Designing a minibinder against the flagellar chaperone FliS

How do you cover a greasy patch of protein when it is bordered by charges? That is the problem posed by our target, the flagellar secretion chaperone FliS. Its helices and loops present tryptophans, leucines and valines, with acidic and basic side chains close by. A binder has to displace water from this surface, and every polar group it buries needs a new partner.

Here is the target: MSTQAQLRSRYAREAVTTATPAQLVVMLYDRFLKDLSTAETALGSNDIAASHSSLMHAQEIVRELRSSLDTSIWKEGESLARLYDWVLEELMAANLEKDATHVTNARDVMQPLRDTWAEVTRSGITGEK

And here is our starting design, a minibinder of 67 residues: MSINEIVEELLRALSPSVIKDIRRRVKEAEGREEEVKEEIRREYGDKAALLFMILFFIYKAPKLINQ

Modelled complex:
Amino acid sequence: MSTQAQLRSRYAREAVTTATPAQLVVMLYDRFLKDLSTAETALGSNDIAASHSSLMHAQEIVRELRSSLDTSIWKEGESLARLYDWVLEELMAANLEKDATHVTNARDVMQPLRDTWAEVTRSGITGEK
Amino acid sequence: MSINEIVEELLRALSPSVIKDIRRRVKEAEGREEEVKEEIRREYGDKAALLFMILFFIYKAPKLINQ
Repeated sequence: MSTQAQLRSRYAREAVTTATPAQLVVMLYDRFLKDLSTAETALGSNDIAASHSSLMHAQEIVRELRSSLDTSIWKEGESLARLYDWVLEELMAANLEKDATHVTNARDVMQPLRDTWAEVTRSGITGEK
Repeated sequence: MSINEIVEELLRALSPSVIKDIRRRVKEAEGREEEVKEEIRREYGDKAALLFMILFFIYKAPKLINQ
């Protein structure tokens, strides 16, 4: 079962990782977006094995993001959790219906969030001493 | 580290009155979000502008989902 703690533990086992919290979030979003691009290509070429694999991995990433949220620290956290639930439904629909429109829908909400997290990384907010 | 840690740092860095103003302005910012972001940056600084954009996209997403 992937969790925020398991993600941190994986990076800690590498002993020399220097990724900041914001960098870790961006890395997860970037892999998710890469999975979406792979899925779109696979759906367009009717490569069912590749589309299934990429869509399932994208869902796994979103489940990790959703399960790690602490909605008690900010009221918008519940809204973000519902957004992740909706993204999961879209990815399941993309896989079931073999319809890349659902992939586009998921990207439209996740790309702006990725860009905002990336701005945090460039500002150094979570890495400042 | 997680989204929780990013949000905690931003919320800790800003006063409750600034956070309340950001939340109010998120609801009114559609179509002007970059202008509002820069207004907030000038008024309250970089961390406030970042919080605004995070909250704006979270606020806007349900509207896109429900169209």

The binder meets FliS mainly through helices 1 and 4. We compare each mutant with the template, meaning the best design so far. All structures and binding outcomes here are computed predictions, not measurements.

1. We begin with N4S+L50E. The binder's N4, in helix 1, hydrogen-bonds to the backbone of target S68 and D70 and rests against L69, D70 and I73. Its L50, in helix 4, touches target E119, V120 and I125. For this mutant, predicted affinity relative to the template falls. S4 keeps the bond to D70 and adds one to target W74, but loses S68. E50 bonds to target S123 and stays on V120, but leaves E119 and I125. Both positions give up packing, so either could be responsible.

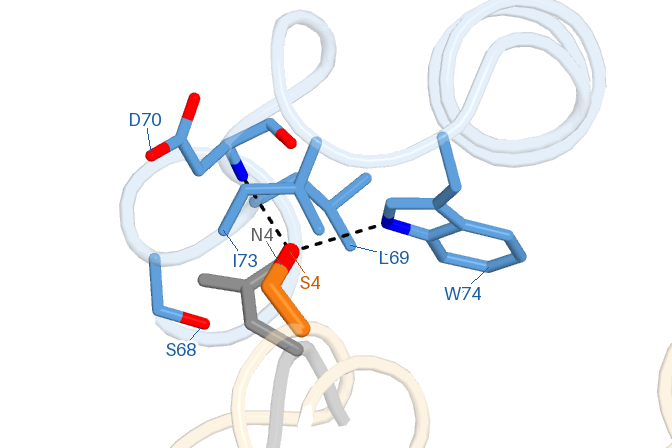
N4S, with the old side chain in gray, the new one in orange, and target S68, D70 and W74 among the residues in blue. Only one of the repeated predictions is pictured each time, with dashes for its possible hydrogen bonds; a bond that most other predictions lack is treated as absent in the text.

2. N4S+L50F pairs the same serine with an aromatic ring, again replacing the asparagine that grips the target backbone and the leucine on target V120 and I125. Predicted affinity goes down. No reliable pose emerges, so we cannot inspect new contacts. The shared serine could explain both results, but neither mutant isolates it.

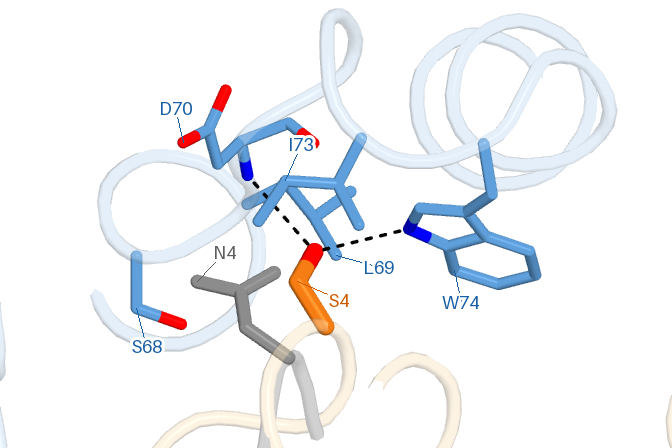
N4S beside target S68, L69, D70, I73 and W74.

3. Now take I3P. The binder's I3, in helix 1, sits among target V25, L69, W74, L80 and W117, a thoroughly hydrophobic pocket. Should the binder carry I3P, its affinity is expected to fall sharply. The binder's placement becomes uncertain. Proline probably fills less of the pocket, and its ring may also alter the start of the helix.

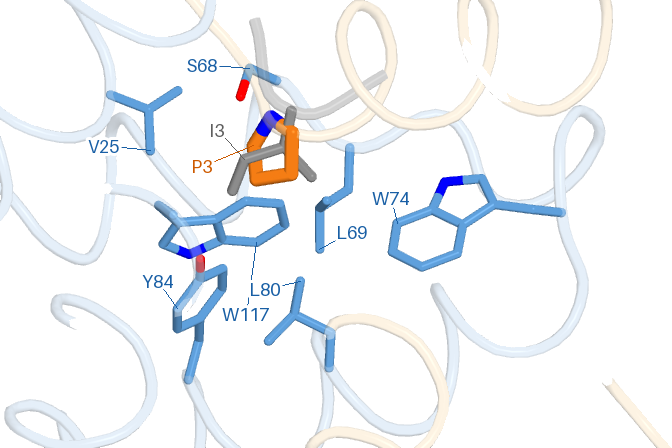
I3P among target V25, L69, W74, L80 and W117.

4. N4L changes only the binder asparagine that bonds to the backbone of target S68 and D70. The change is predicted to be strongly unfavorable for binding. There is no dependable structure to examine, but leucine is roughly the size of asparagine and its side chain cannot form hydrogen bonds, which suggests that the amide matters here.

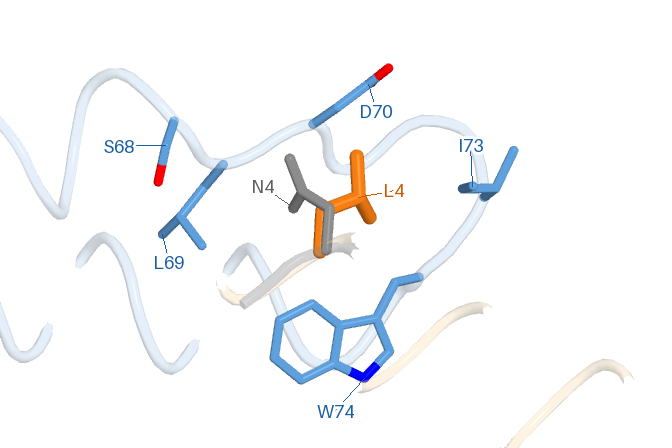
N4L with target S68, L69, D70 and I73.

5. We move to helix 4 for I58T, where the binder's isoleucine lies against target W74, S79 and L80. For this mutant, computed affinity drops below that of the template. T58 still touches S79 and L80, but trades W74 for target E76. A smaller, more polar side chain is presumably a poorer cover for the tryptophan.

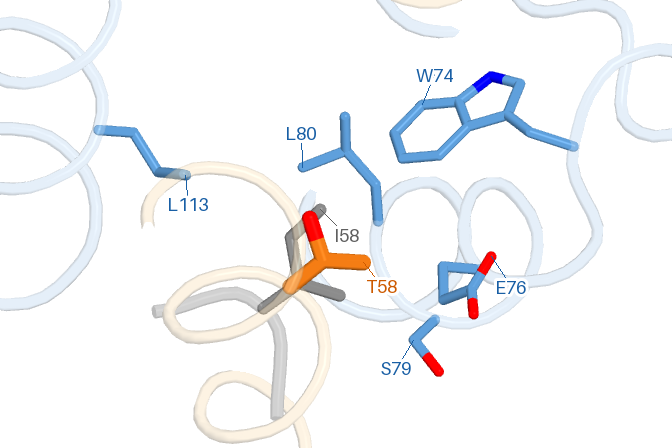
I58T near target W74, E76, S79 and L80.

6. N4Y puts a phenol ring in place of the binder amide that holds the backbone of target S68 and D70. Predicted affinity goes down steeply, and the complex cannot be modelled with confidence. Tyrosine can form hydrogen bonds, but its hydroxyl probably lies too far out to reproduce those of asparagine.

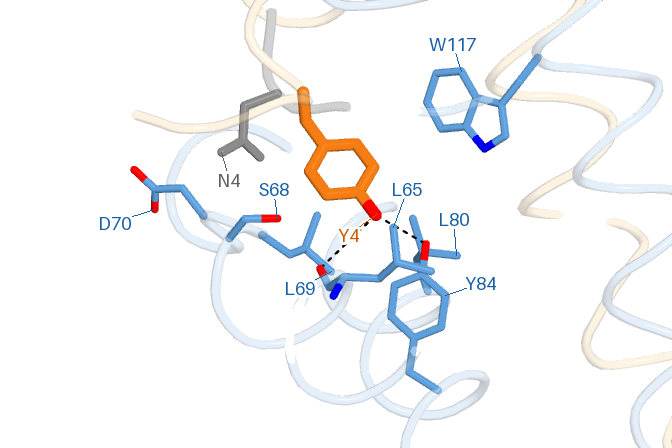
N4Y with target S68, L69, D70, Y84 and W117.

7. R23W takes us to helix 2. The binder's arginine touches target K75 and E76, sitting near the like charge of the first and forming a salt bridge with the second. With tryptophan there, affinity is expected to fall a long way. The new contacts are uncertain, but losing the salt bridge plausibly costs more than relieving the repulsion saves.

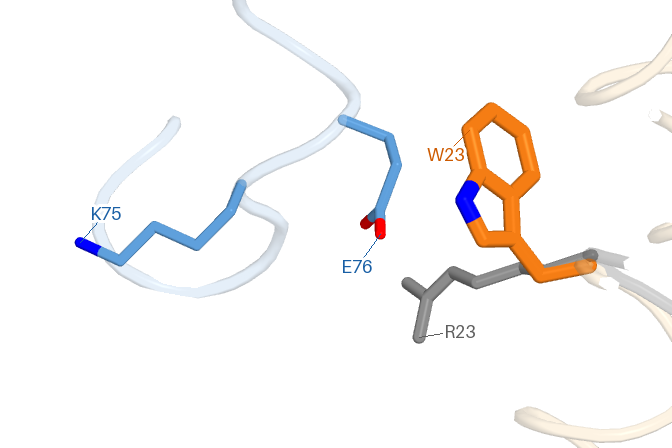
R23W beside target K75 and E76.

8. I54F enlarges a binder residue in helix 4 that rests on target T116 and W117. The change is computed to be unfavorable for binding. We get no trustworthy pose, so I can only suggest that a rigid ring is too bulky for the space between these helices.

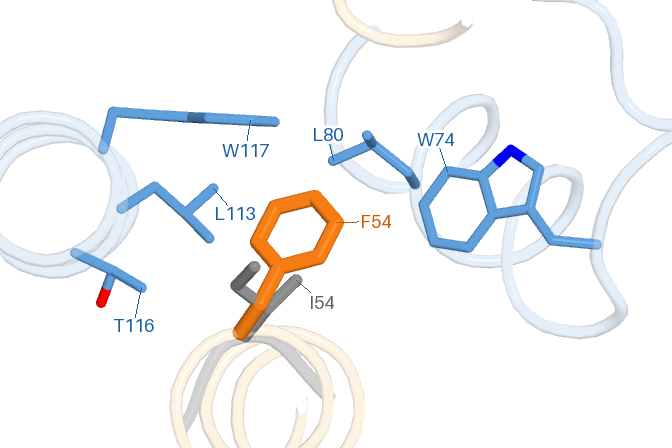
I54F among target W74, L113, T116 and W117.

9. I3Y replaces the binder isoleucine in the pocket lined by target V25, L69, W74, L80 and W117. Relative to the template, predicted affinity falls, and the binding geometry is left unresolved. Taken with the proline result, this suggests a pocket suited to a medium-sized aliphatic side chain, with little room for a large ring and its hydroxyl.

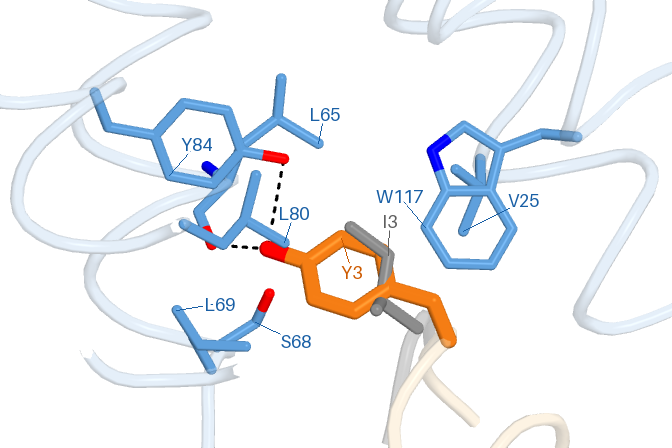
I3Y with target V25, L69, L80, Y84 and W117.

10. V7Y lies a turn further along helix 1, where the binder's valine touches target W74. Modelled affinity goes down sharply, with no well-defined arrangement of the two proteins. Aromatic rings can stack on tryptophan, but they need room to do so, and tyrosine here may instead push the helix away.

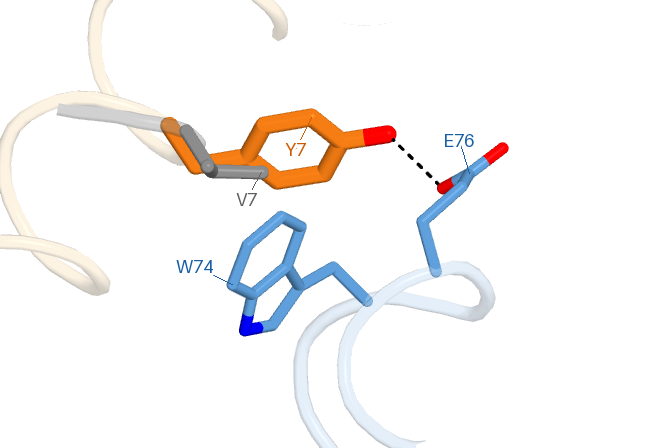
V7Y near target W74 and E76.

11. N4G removes the binder side chain that bonds to target S68 and D70 and lies along L69 and I73. Should the binder carry glycine here, its predicted affinity will fall greatly. The pose is again doubtful. Since glycine cannot crowd anything, the simplest reading across this position is that asparagine's particular hydrogen bonds and fit are hard to replace.

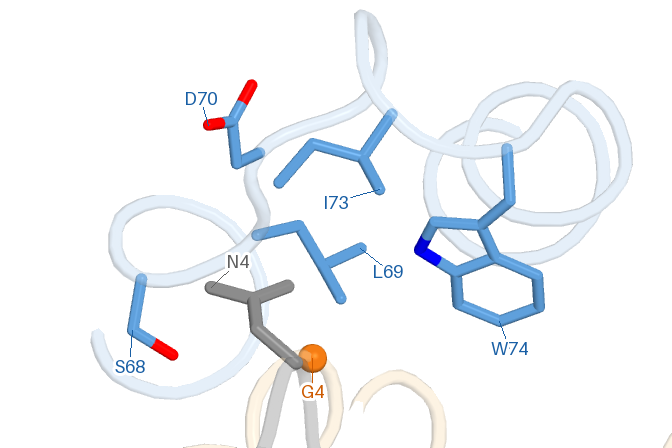
N4G beside target S68, L69, D70 and I73.

12. M1P alters the binder's amino terminus, where methionine touches target P21 and bonds through its backbone to target Q4. The change is predicted to be roughly neutral for binding, and we keep the template. P1 leans on target L24 instead. This end of the chain can apparently exchange contacts at little cost.

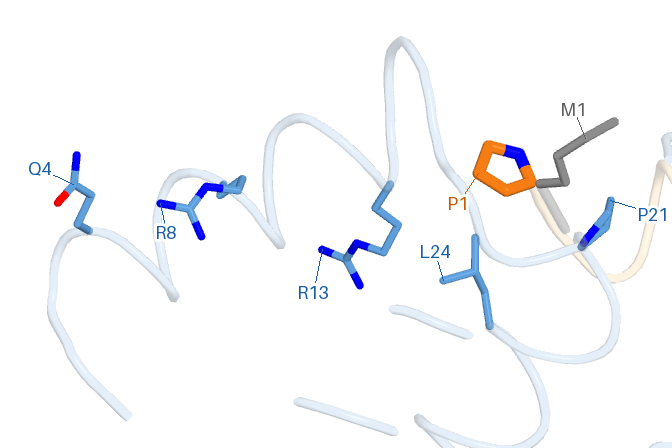
M1P with target Q4, P21 and L24.

13. I54L moves a branch in the binder side chain that meets target T116 and W117. For this mutant, computed affinity stays about level, so the template stands. L54 keeps W117 and swaps T116 for target W74, while binder V7 picks up target I73. Unlike phenylalanine, leucine preserves the volume and aliphatic character, which may be what this position needs.

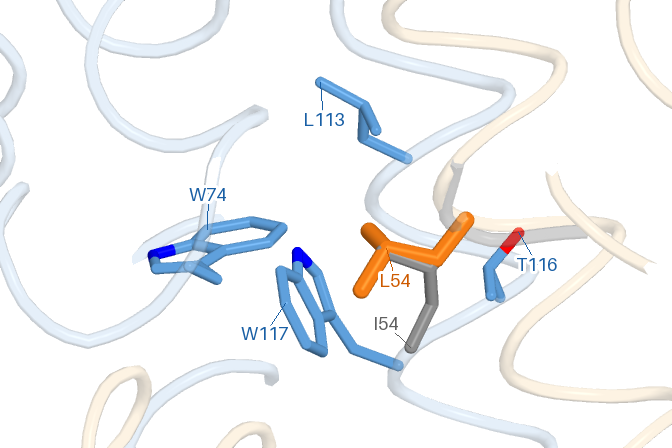
I54L among target W74, L113, T116 and W117.

14. I6F+I65S changes both main contact helices. The binder's I6 touches target A22, W117 and V120, and its I65 lies on target W86. Predicted affinity goes down. F6 retains its neighbors and adds target I125, whereas S65 makes no lasting contact. Binder E9 also loses target I125, and binder A61 loses target V109. Uncovering W86 is a plausible cause, though the phenylalanine may contribute.

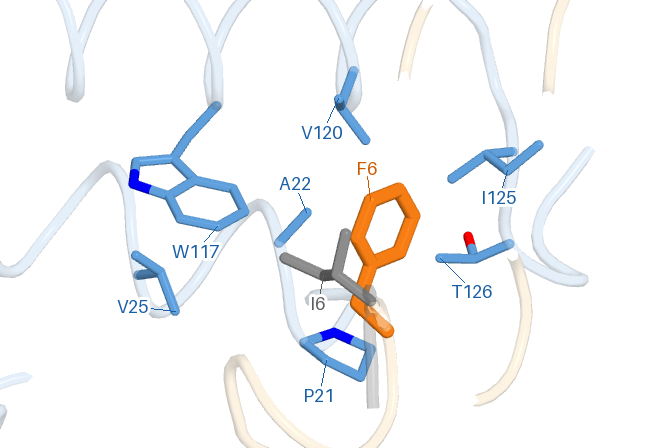
I6F near target A22, W117, V120 and I125.

15. L55Y+I58N changes neighboring turns of helix 4. The binder's L55 contacts target W74 and E76, and its I58 contacts target W74, S79 and L80. With both changes, affinity is expected to fall steeply, and no convincing pose remains. A polar residue at 58 would fit the loss seen with threonine, but added bulk at 55 could matter as well.

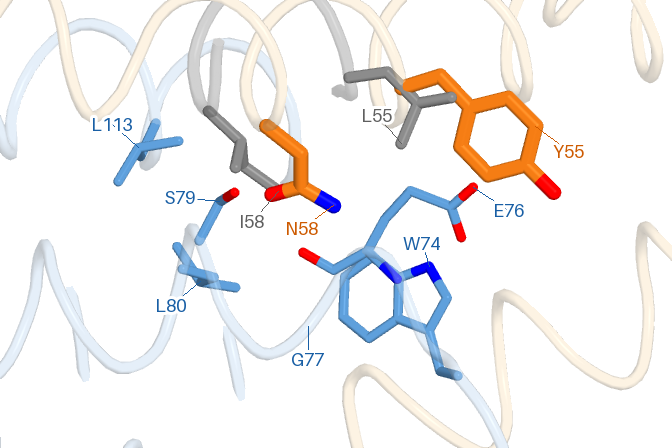
L55Y+I58N with target W74, E76, S79 and L80.

16. D46E+A61R also sits in helix 4. The binder's D46 has no stable contact with FliS, while its A61 touches target L83 and V109. The pair is predicted to be strongly favorable for binding, and it becomes the template. E46 touches and hydrogen-bonds to target S123, despite the like charge of target E119 nearby. R61 keeps L83 but not V109. Elsewhere, binder E9 bonds to the backbone of target T126 and G127, binder E5 meets G127, and binder I54 loses target T116. Longer side chains may reach the edges of the site better, but we cannot credit either change alone.

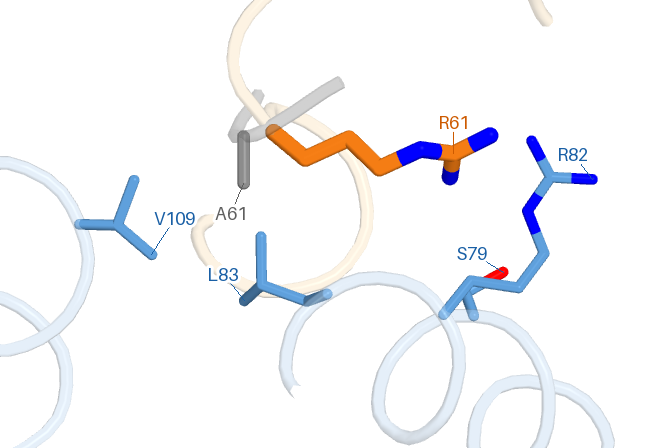
A61R beside target S79, R82, L83 and V109.

17. On this template, P62E replaces a binder proline in helix 4 that touches target L83. Predicted affinity rises, and we carry the change forward. E62 keeps L83, touches and hydrogen-bonds to target S79, and forms a salt bridge with target R82, while some helix 1 contacts shift. The acid likely suits these polar neighbors, and removing a proline may also steady the helix.

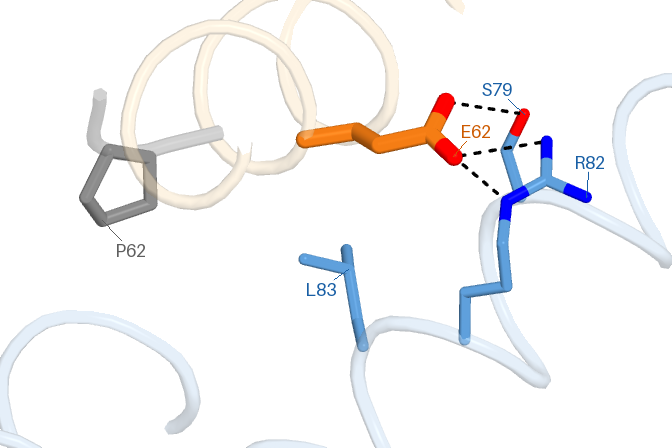
P62E near target S79, R82 and L83, with the old binder laid onto the new pose.

18. In E8W+I54E, the binder's E8 starts out against target I73, and its I54, in the current template, against target W74, T116 and W117. Computed affinity goes down sharply, so neither change is kept. W8 finds no steady partner, and E54 retains T116 and W117 but loses W74. Burying a charge among tryptophans is probably expensive, although the change at 8 may share the blame.

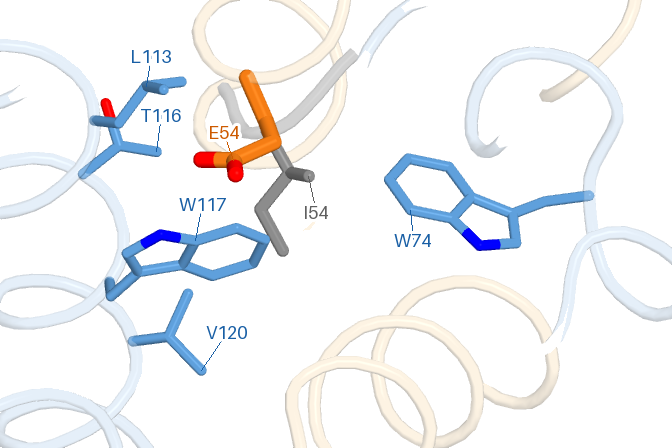
I54E among target W74, T116, W117 and V120.

19. F57G strips a ring from the binder's helix 4, where it rests on target P112. Should the binder carry F57G, its affinity is predicted to rise, and this mutant becomes the template. G57 only grazes target L113. Binder E9 regains target I125, while binder L50 loses target E119 and binder R61 loses a hydrogen bond to the backbone of target D108. These contacts do not explain the gain; perhaps the ring crowds the interface.

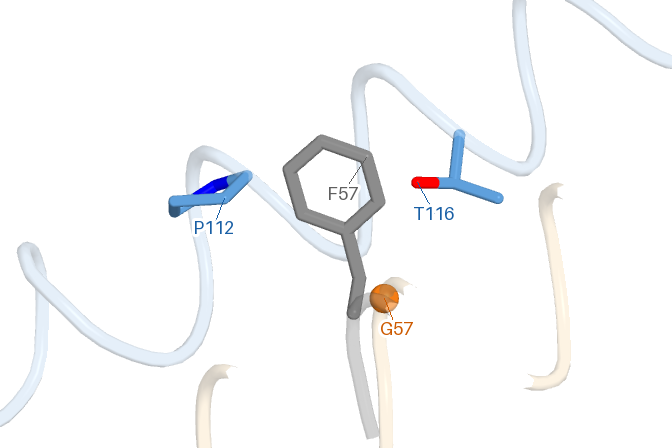
F57G beside target P112 and T116.

The best design overall therefore carries D46E+F57G+A61R+P62E. Its predicted binding is far better than that of the start, and its interface is modelled with confidence.

Here is its sequence: MSINEIVEELLRALSPSVIKDIRRRVKEAEGREEEVKEEIRREYGEKAALLFMILFGIYKREKLINQ

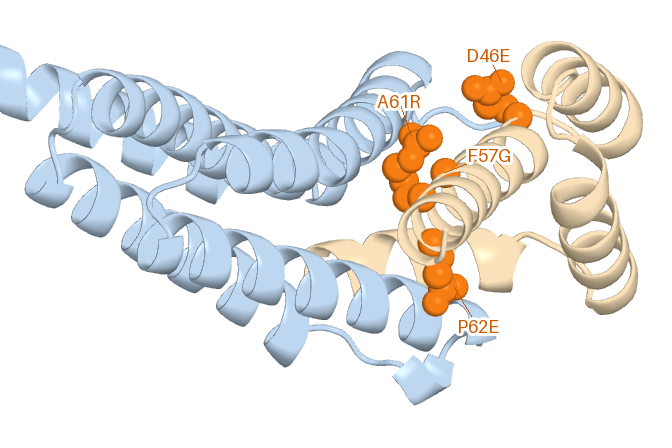
The whole final complex, with the target in pale blue, the binder in pale orange, and side chains that differ from the start as orange spheres.

So what does FliS want from a binder? The predictions favor a compact aliphatic core: binder I3 in the pocket between target V25, L69, L80 and W117, with binder V7, I58 and either isoleucine or leucine at 54 around target W74. They favor asparagine at binder position 4 to hold the target backbone, and arginine at 23 to pair with target E76. Binder I6, L50, L55 and I65 also seem worth keeping, though that evidence comes only from paired changes.

Around this core, the predictions favor glutamate at binder position 62, facing target S79 and R82, the combination of glutamate at 46 and arginine at 61, and glycine over phenylalanine at 57. They argue against proline at 3, aromatic rings at 3, 7 or 54, polar side chains at 58, probably a charge at 54, and giving up the polar contacts of binder N4 and R23.